# Designing a minibinder against a cystatin domain-containing protein

The target is a cystatin domain-containing protein from Percomorphaceae.

Target sequence: MLNLSIRTLGSNPRHHGRPMPGSPYDISKNSAAVQQAVLGAAHSFNSQSNDAFLFKPSAVLRAQRQVVRGIRYIVDFQISRTVCPKRNRTSDLDRCHLQPPGRLAQTFRCHLELWLIPWKPGRETLELQCRSHQQGPVLIQNRF

Starting binder: MNFSPEQRALLEFFIRHARTYESEEELRDLVRTLLGYKFKFPSDEELERVVDEFMEEIKRELQ

The two are predicted to dock like this:
Amino acid sequence: MLNLSIRTLGSNPRHHGRPMPGSPYDISKNSAAVQQAVLGAAHSFNSQSNDAFLFKPSAVLRAQRQVVRGIRYIVDFQISRTVCPKRNRTSDLDRCHLQPPGRLAQTFRCHLELWLIPWKPGRETLELQCRSHQQGPVLIQNRF
Amino acid sequence: MNFSPEQRALLEFFIRHARTYESEEELRDLVRTLLGYKFKFPSDEELERVVDEFMEEIKRELQ
């Protein structure tokens, strides 16, 4: 059991003997950690997709970080179809423009949970659930 | 400075992910939080000393 503090300035959360896990807190949607997380999720989505085109992140709606037995990122974001064919296999999705409005445009709303455990490398987990009005959820579990 | 195997694993984690943090202050806060969560230190002074050592090593590896 972790002893988080021996000395406090007037309060001691240890009166009941067990530390509470950290709460999620909002972080910048533009942070490098968030941008790398949603980009990794997009690569996972594309690897599982049978679509003719690549998808890329198009908006981050909310991003949170939580310190609980490691670092957990919790991100709500959108992923949208690009003009790049999937056979292109580019790693730089930023050069892929989004499909213009119309029949080929499609956007999914995704919920990403990425849990990084520093003292157990190789045990990172990614849960990705994406949906649109015309499709059910797509669940993806991958390692980076 | 001698790090335990678990401390070394945490250090390597931060080195791998150091470029994903917006500032040195943010990185330091995460280092402090995870060290304090995972390990017992006899005082806040000792925790902060280990945090300082982590930050020095991270900076060295990124140069």

All structures and effects of sequence changes are computed predictions, not measurements.

Step 1. The parent sequence, meaning the best design so far, is initially the starting binder. Its Glu26 forms a salt bridge with target Arg65, while its Gly36 makes no consistent contact. What do p.Glu26Gln and p.Gly36Tyr do? Prediction: The variant ranks worse and is dropped. It cannot be placed reliably on the target, but losing the charge opposite Arg65 is a plausible cost.

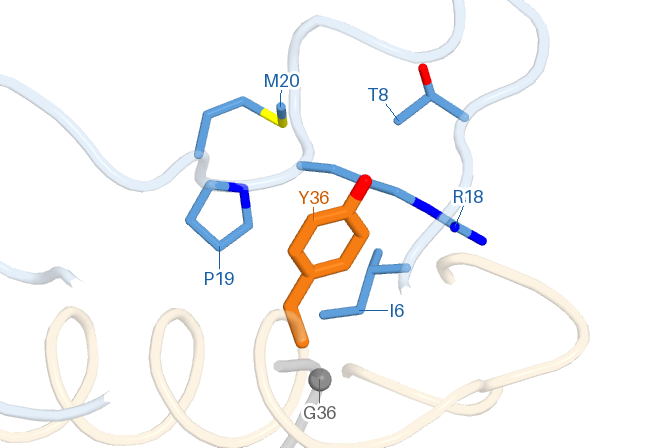
Binder p.Gly36Tyr (old in gray, new in orange) with target Arg18, Pro19 and Met20 (blue). Dashes in these pictures mark polar contacts in a single prediction; only those that persist from model to model count as bonds in the text.

Step 2. Binder Glu22 touches target Ser31 and hydrogen-bonds to the target Ala32 backbone, binder Glu26 pairs with target Arg65, and binder Asp44 has no regular partner. How do p.Glu22Asn, p.Glu26Tyr and p.Asp44His fare? Prediction: They are expected to hurt badly and are discarded. No dependable binding geometry emerges, perhaps because two acidic interface residues disappear together.

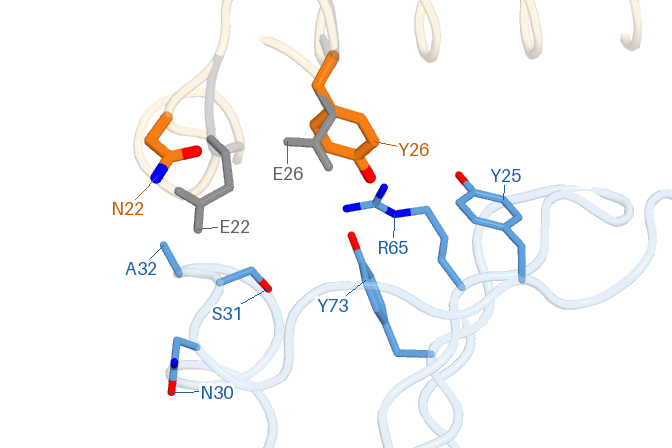
Binder p.Glu26Tyr and p.Glu22Asn, overlaid on the parent pose, with target Ser31, Ala32 and Arg65.

Step 3. Binder Tyr21 grazes target Arg65, Ile71 and Tyr73, and its loop neighbor Glu22 meets target Ser31 and Ala32. What follows from p.Tyr21Leu and p.Glu22His, with p.Asp44His outside the interface? Prediction: The modelled interaction gets weaker, so the parent sequence stays. The pose is uncertain, though the loop may fit less well.

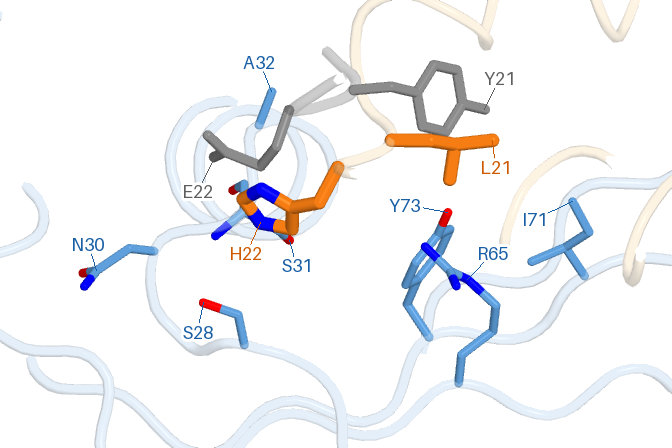
Binder p.Glu22His and p.Tyr21Leu with target Ser31, Ala32, Arg65 and Tyr73.

Step 4. Binder Phe13 lies against target Ile71, Leu116 and Pro118. Binder Thr20 meets target Ala32 and Ala33, and binder Leu30 meets target Arg65. Do p.Phe13Met, p.Thr20Ala and p.Leu30Trp help or hurt? Prediction: This combination ranks far worse and is rejected. With no reliable pose, both the lost phenyl ring and crowding by tryptophan are possible causes.

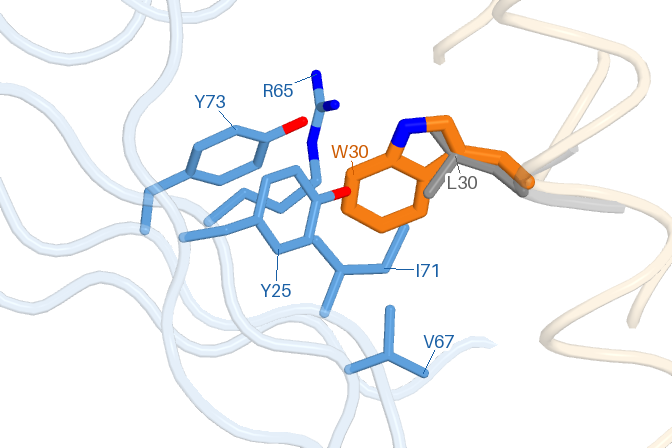
Binder p.Leu30Trp, overlaid on the parent pose, with target Arg65, Val67 and Ile71.

Step 5. Binder Lys38 rests on target Trp119, near the hydrophobic patch that binder Phe13 covers. What happens with p.Phe13Met and p.Lys38Phe? Prediction: The pair is predicted to be deleterious and is not kept. Its contacts are unresolved, but flexible methionine may cover the patch less well than a flat ring.

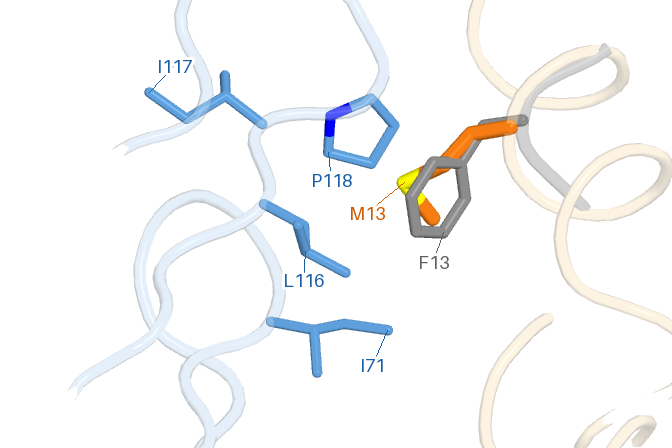
Binder p.Phe13Met, overlaid on the parent pose, with target Ile71, Leu116 and Pro118.

Step 6. Ala9, in the binder's first helix, touches target Trp119, while binder Met1 has no lasting contact. What is the effect of p.Met1Pro and p.Ala9Ile? Prediction: The variant ranks better and becomes the parent sequence. The binder shifts, its Ile9 stays on Trp119, and its Glu6 gains a backbone hydrogen bond to that tryptophan. Isoleucine probably covers more of the ring, although binder Pro1, still without a partner, could contribute indirectly.

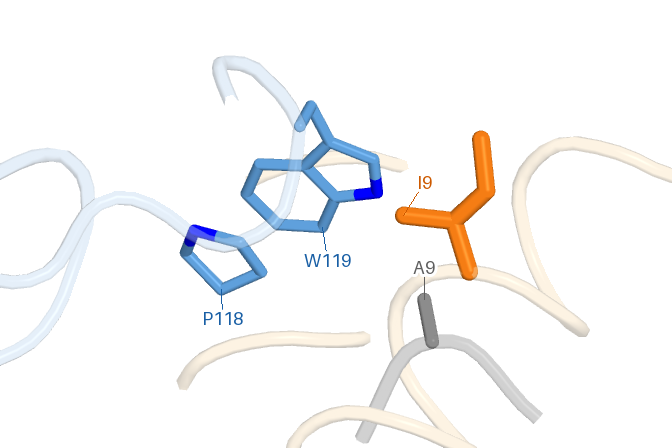
Binder p.Ala9Ile with target Pro118 and Trp119.

Step 7. Binder Tyr21 now leans on target Arg65, and Thr33, in the binder's second helix, on target Val67. How do p.Tyr21Phe and p.Thr33Ile compare? Prediction: The modelled interaction gets stronger, and both are carried forward. The old contacts remain, with Phe21 adding target Ile71 and Ile33 adding target Pro21. Side chains without hydroxyl groups may suit these nonpolar partners, but neither replacement can be credited alone.

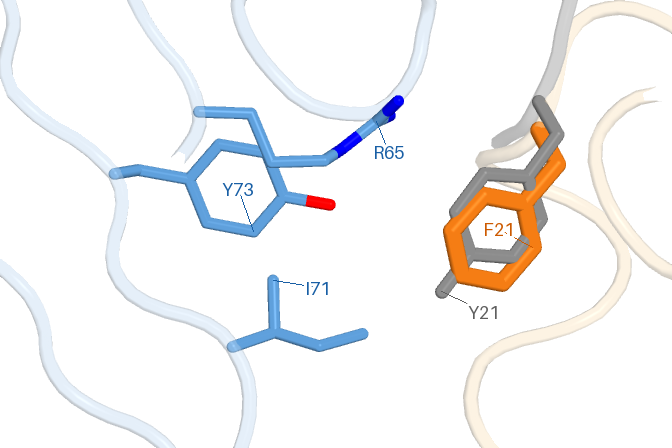
Binder p.Tyr21Phe with target Arg65, Ile71 and Tyr73.

Step 8. Binder Phe13 covers target Ile71, Leu116 and Pro118, binder Ile33 touches target Pro21 and Val67, and binder Arg16 lacks a stable contact. What about p.Phe13Tyr, p.Arg16Tyr and p.Ile33Val? Prediction: The design ranks far worse and is set aside. Val33 keeps both partners and Tyr16 finds none, but Tyr13 loses Leu116. The shifted binder also loses its Glu6 hydrogen bond and its Phe21 contact with target Ile71. A hydroxyl may be poorly tolerated on the hydrophobic patch.

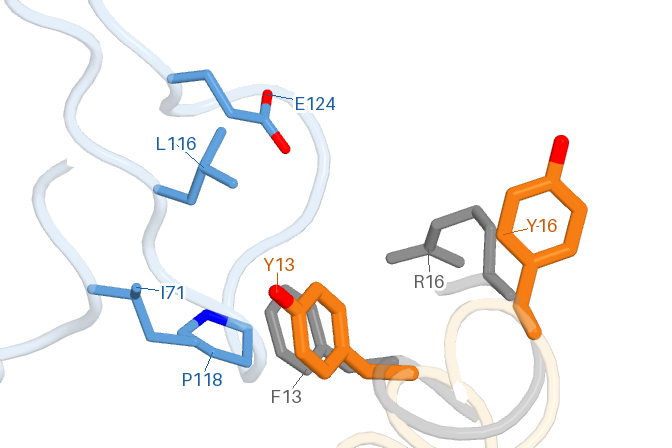
Binder p.Phe13Tyr and p.Arg16Tyr with target Ile71, Leu116, Pro118 and Glu124.

Step 9. Binder Ile9 sits on target Trp119, and binder Glu26 pairs with target Arg65. What comes of p.Ile9Phe and p.Glu26Asp? Prediction: The modelled interaction gets much weaker, and neither is kept. The binder moves, Phe9 only brushes target Pro118 and Trp119, and the salt bridge and binder Glu6 hydrogen bond vanish. Aspartate may be too short to reach, and phenylalanine too bulky to fit.

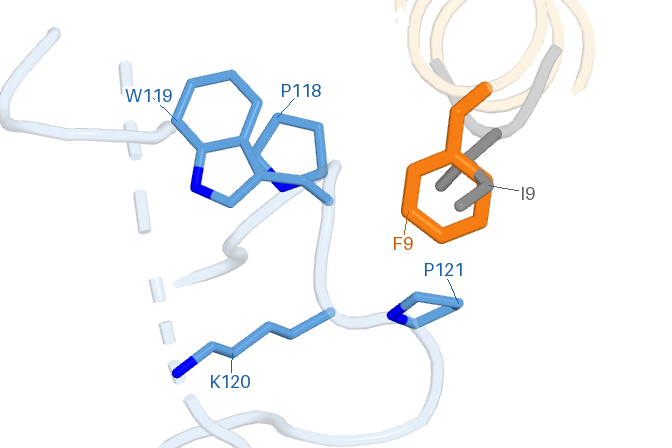
Binder p.Ile9Phe with target Pro118, Trp119 and Lys120.

Step 10. Binder Leu30 contacts target Arg65, and binder Ile33 contacts target Pro21 and Val67. Where do p.Leu30Ile and p.Ile33Gly leave the design? Prediction: Together they are predicted to be neutral, and the parent sequence stands. Gly33 holds no contact, while Ile30 adds target Val67 and Ile71, so a gain may offset a loss.

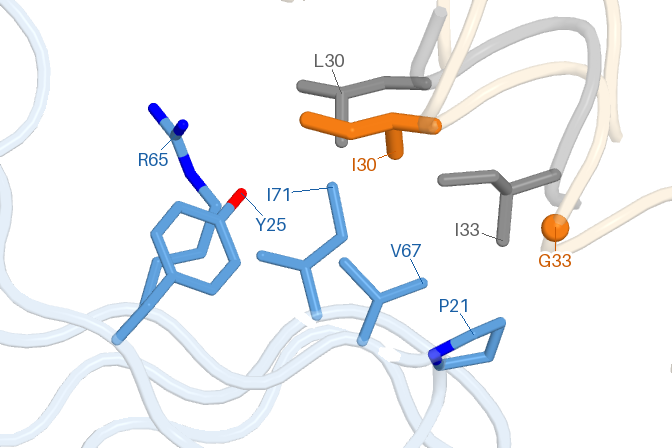
Binder p.Leu30Ile and p.Ile33Gly with target Pro21, Arg65, Val67 and Ile71.

Step 11. Binder Glu6 makes a backbone hydrogen bond to target Trp119, and binder Phe13 spans target Ile71, Leu116 and Pro118. How do p.Glu6Phe and p.Phe13Leu rank? Prediction: They rank far worse and are dropped. No trustworthy pose results. Leucine is nonpolar too, so the patch may need phenylalanine's shape, though the change at binder position 6 could also be responsible.

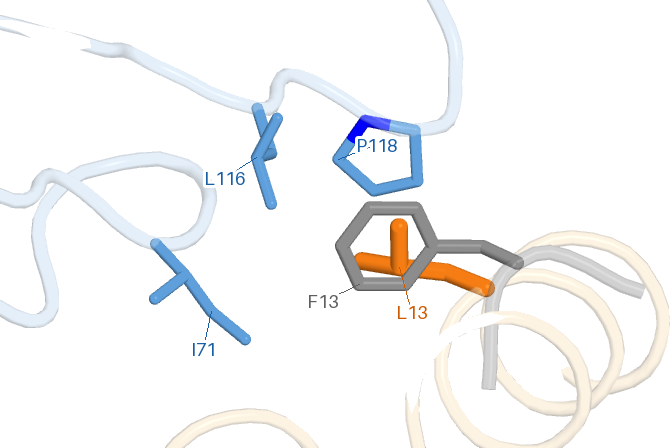
Binder p.Phe13Leu with target Ile71, Leu116 and Pro118.

Step 12. Binder Thr20 lies against Ala32 and Ala33 in a target helix, while binder Ile15 has no regular target partner. What do p.Ile15Val and p.Thr20Gly bring? Prediction: The pair is expected to hurt and is not retained. Gly20 trades the alanine contacts for a backbone hydrogen bond to target Arg65, and Val15 remains outside the interface. Trimming both residues might loosen the binder's first helix.

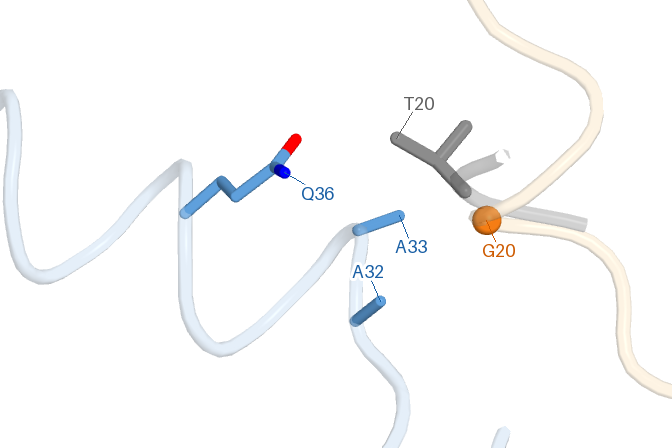
Binder p.Thr20Gly with target Ala32, Ala33 and Gln36.

Step 13. Binder Glu6 and Ile9 engage target Trp119, and binder Tyr37 lies along target Arg69. What changes with p.Glu6Gln, p.Ile9Leu and p.Tyr37Phe? Prediction: The ranking is about the same, so the parent sequence remains. All these contacts survive, and Gln6 also rests against Trp119. This suggests that neither the glutamate's charge nor the tyrosine's hydroxyl is essential.

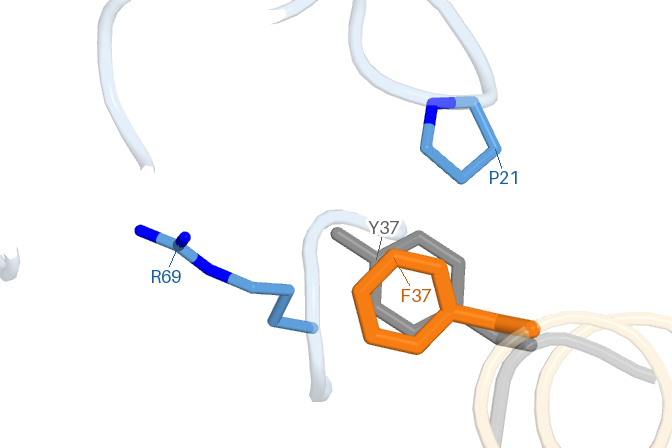
Binder p.Tyr37Phe with target Pro21 and Arg69.

Step 14. Binder Val31 makes no consistent target contact, whereas binder Thr20 touches target Ala32 and Ala33. How does p.Thr20Gly fare alongside p.Val31Ala? Prediction: This pairing is predicted to be strongly deleterious and is discarded. The pose changes, Gly20 hydrogen-bonds to Ala33 backbone to backbone, and Ala31 gains no partner. These contacts do not explain so large a drop; the valine may support the binder's own fold.

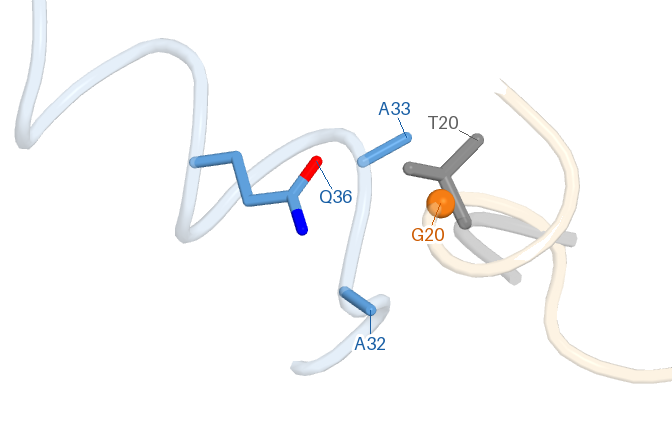
Binder p.Thr20Gly with target Ala32, Ala33 and Gln36.

Step 15. With binder Thr20 on target Ala32 and Ala33, and binder Ile33 on target Pro21 and Val67, what do p.Thr20Glu and p.Ile33Thr do? Prediction: They weaken the modelled interaction and are left behind. In a shifted pose, Glu20 touches and backbone-bonds to Ala33 but loses Ala32, while Thr33 keeps only Val67. More polar side chains may suit these nonpolar surfaces less well.

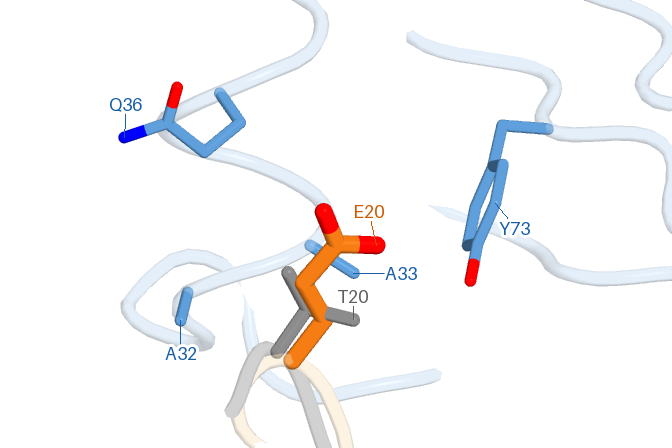
Binder p.Thr20Glu with target Ala32, Ala33, Gln36 and Tyr73.

Step 16. Binder Phe13 covers the patch around target Leu116, and binder Lys38 touches target Trp119. What is expected of p.Phe13Asn and p.Lys38Leu? Prediction: The variant ranks far worse, leaving the parent sequence in place. Its position on the target is uncertain, but small, polar asparagine is probably a poor match for the patch.

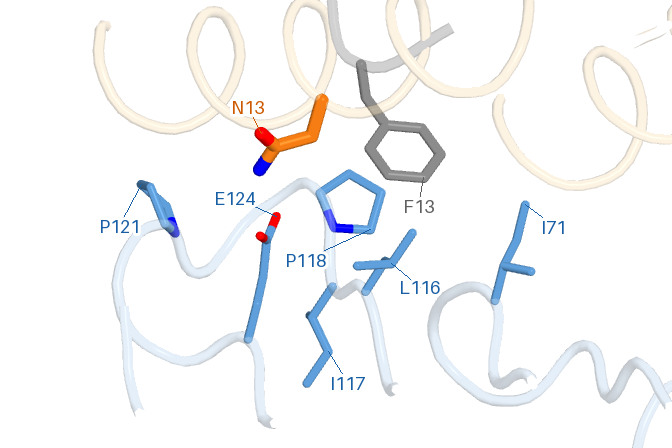
Binder p.Phe13Asn, overlaid on the parent pose, with target Ile71, Leu116 and Pro118.

Step 17. The binder's His17 skims target Leu116, its Thr20 meets target Ala32 and Ala33, and its Glu22 meets target Ser31. What results from p.His17Ile, p.Thr20Tyr and p.Glu22Asn? Prediction: These replacements are expected to hurt greatly and are rejected. No contacts can be assigned reliably. Tyrosine may crowd the target helix, or the glutamate may be missed.

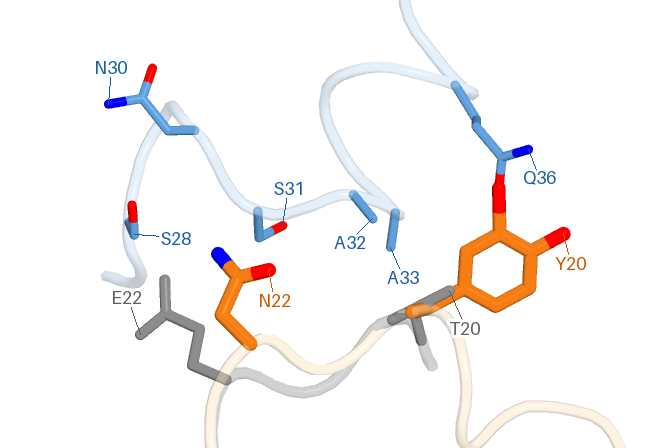
Binder p.Thr20Tyr and p.Glu22Asn with target Ser28, Ser31, Ala32 and Ala33.

Step 18. The binder's Glu26 pairs with target Arg65, its Asp29 grazes target Arg18, and its Tyr37 rests on target Arg69. How do p.Glu26His, p.Asp29Glu and p.Tyr37Arg perform? Prediction: The design ranks worse and is not adopted. His26 has no stable partner, Glu29 still grazes Arg18, and Arg37 hydrogen-bonds to the target Val67 backbone. As the binder shifts, its Glu22 leaves target Ser31 to pair with Arg65, and its Leu30 loses Arg65. The substitute salt bridge apparently does not repay these losses.

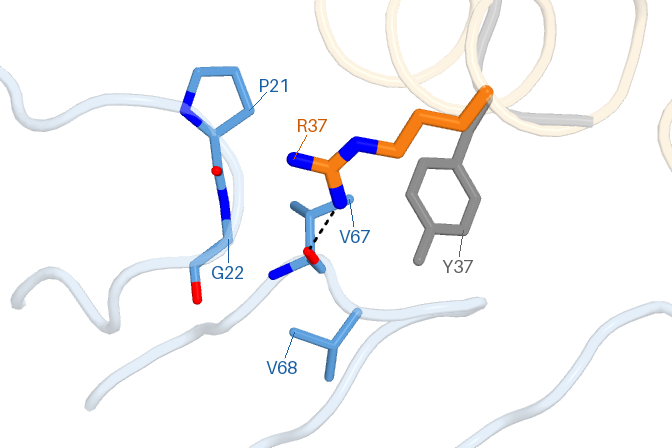
Binder p.Tyr37Arg, with the parent overlaid on the new pose, and target Pro21, Val67 and Val68.

Step 19. Binder Thr20 touches target Ala32 and Ala33, binder Leu30 touches target Arg65, and binder Glu48 has no lasting contact. What is the effect of p.Thr20Gly, p.Leu30Val and p.Glu48Asp? Prediction: The set is predicted to be beneficial and is kept. Val30 now sits on target Val67 and Ile71, while binder Phe21 loses Ile71. Gly20 only skims the target, and Asp48 stays outside the interface. Since Gly20 also appears in poorer variants, valine's nonpolar packing is the likelier cause, though no step isolates it.

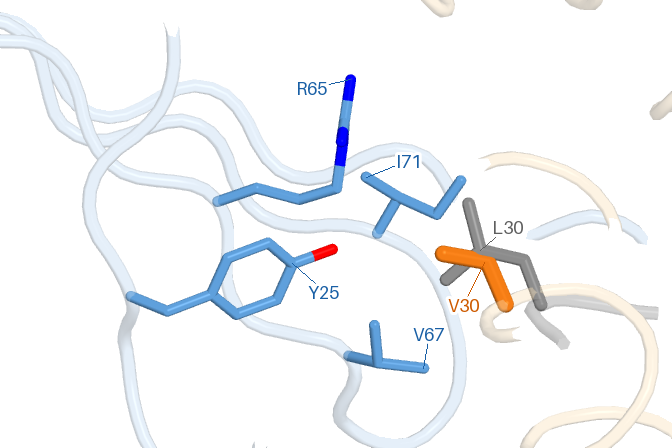
Binder p.Leu30Val with target Tyr25, Arg65, Val67 and Ile71.

The best design overall comes from step 19 and ranks far better than the start, with a confidently predicted interface. It carries p.Met1Pro, p.Ala9Ile, p.Thr20Gly, p.Tyr21Phe, p.Leu30Val, p.Thr33Ile and p.Glu48Asp.

Final binder: PNFSPEQRILLEFFIRHARGFESEEELRDVVRILLGYKFKFPSDEELDRVVDEFMEEIKRELQ

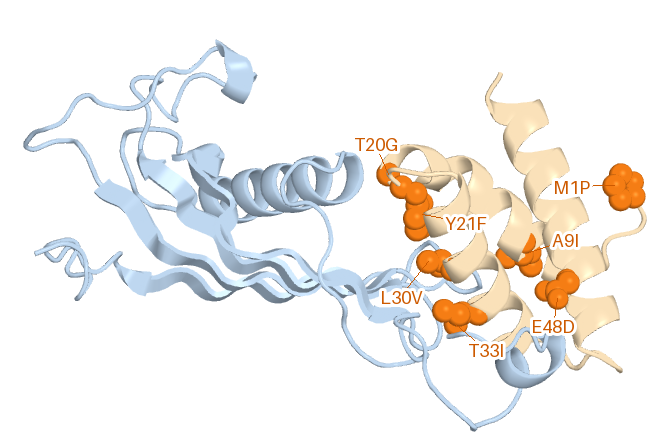
The final complex, with the target pale blue, the binder pale orange and side chains that differ from the start as orange spheres.

The predictions favor a largely hydrophobic binder face, although every step combines replacements, so individual preferences are inferred. Binder Phe13 covers target Ile71, Leu116 and Pro118. Around target Trp119, isoleucine or leucine suits binder position 9, supported by binder Leu10 and Lys38 and by an aromatic residue at position 37 that meets target Arg69. The target strands bearing Val67 and Ile71 suit branched nonpolar side chains, as in binder Val30, Ile33 and Leu34. At the polar edge, the predictions favor binder Glu26 and Phe21 against target Arg65, and binder Glu22 beside target Ser28 and Ser31.

They disfavor replacing binder Phe13, Glu22 or Glu26, even with close relatives such as tyrosine at 13 or aspartate at 26. Bulky aromatic residues at binder positions 9, 20 and 30 appear only in much poorer designs. Trimming binder Ile15 or Val31 also looks risky, even though neither contacts the target consistently.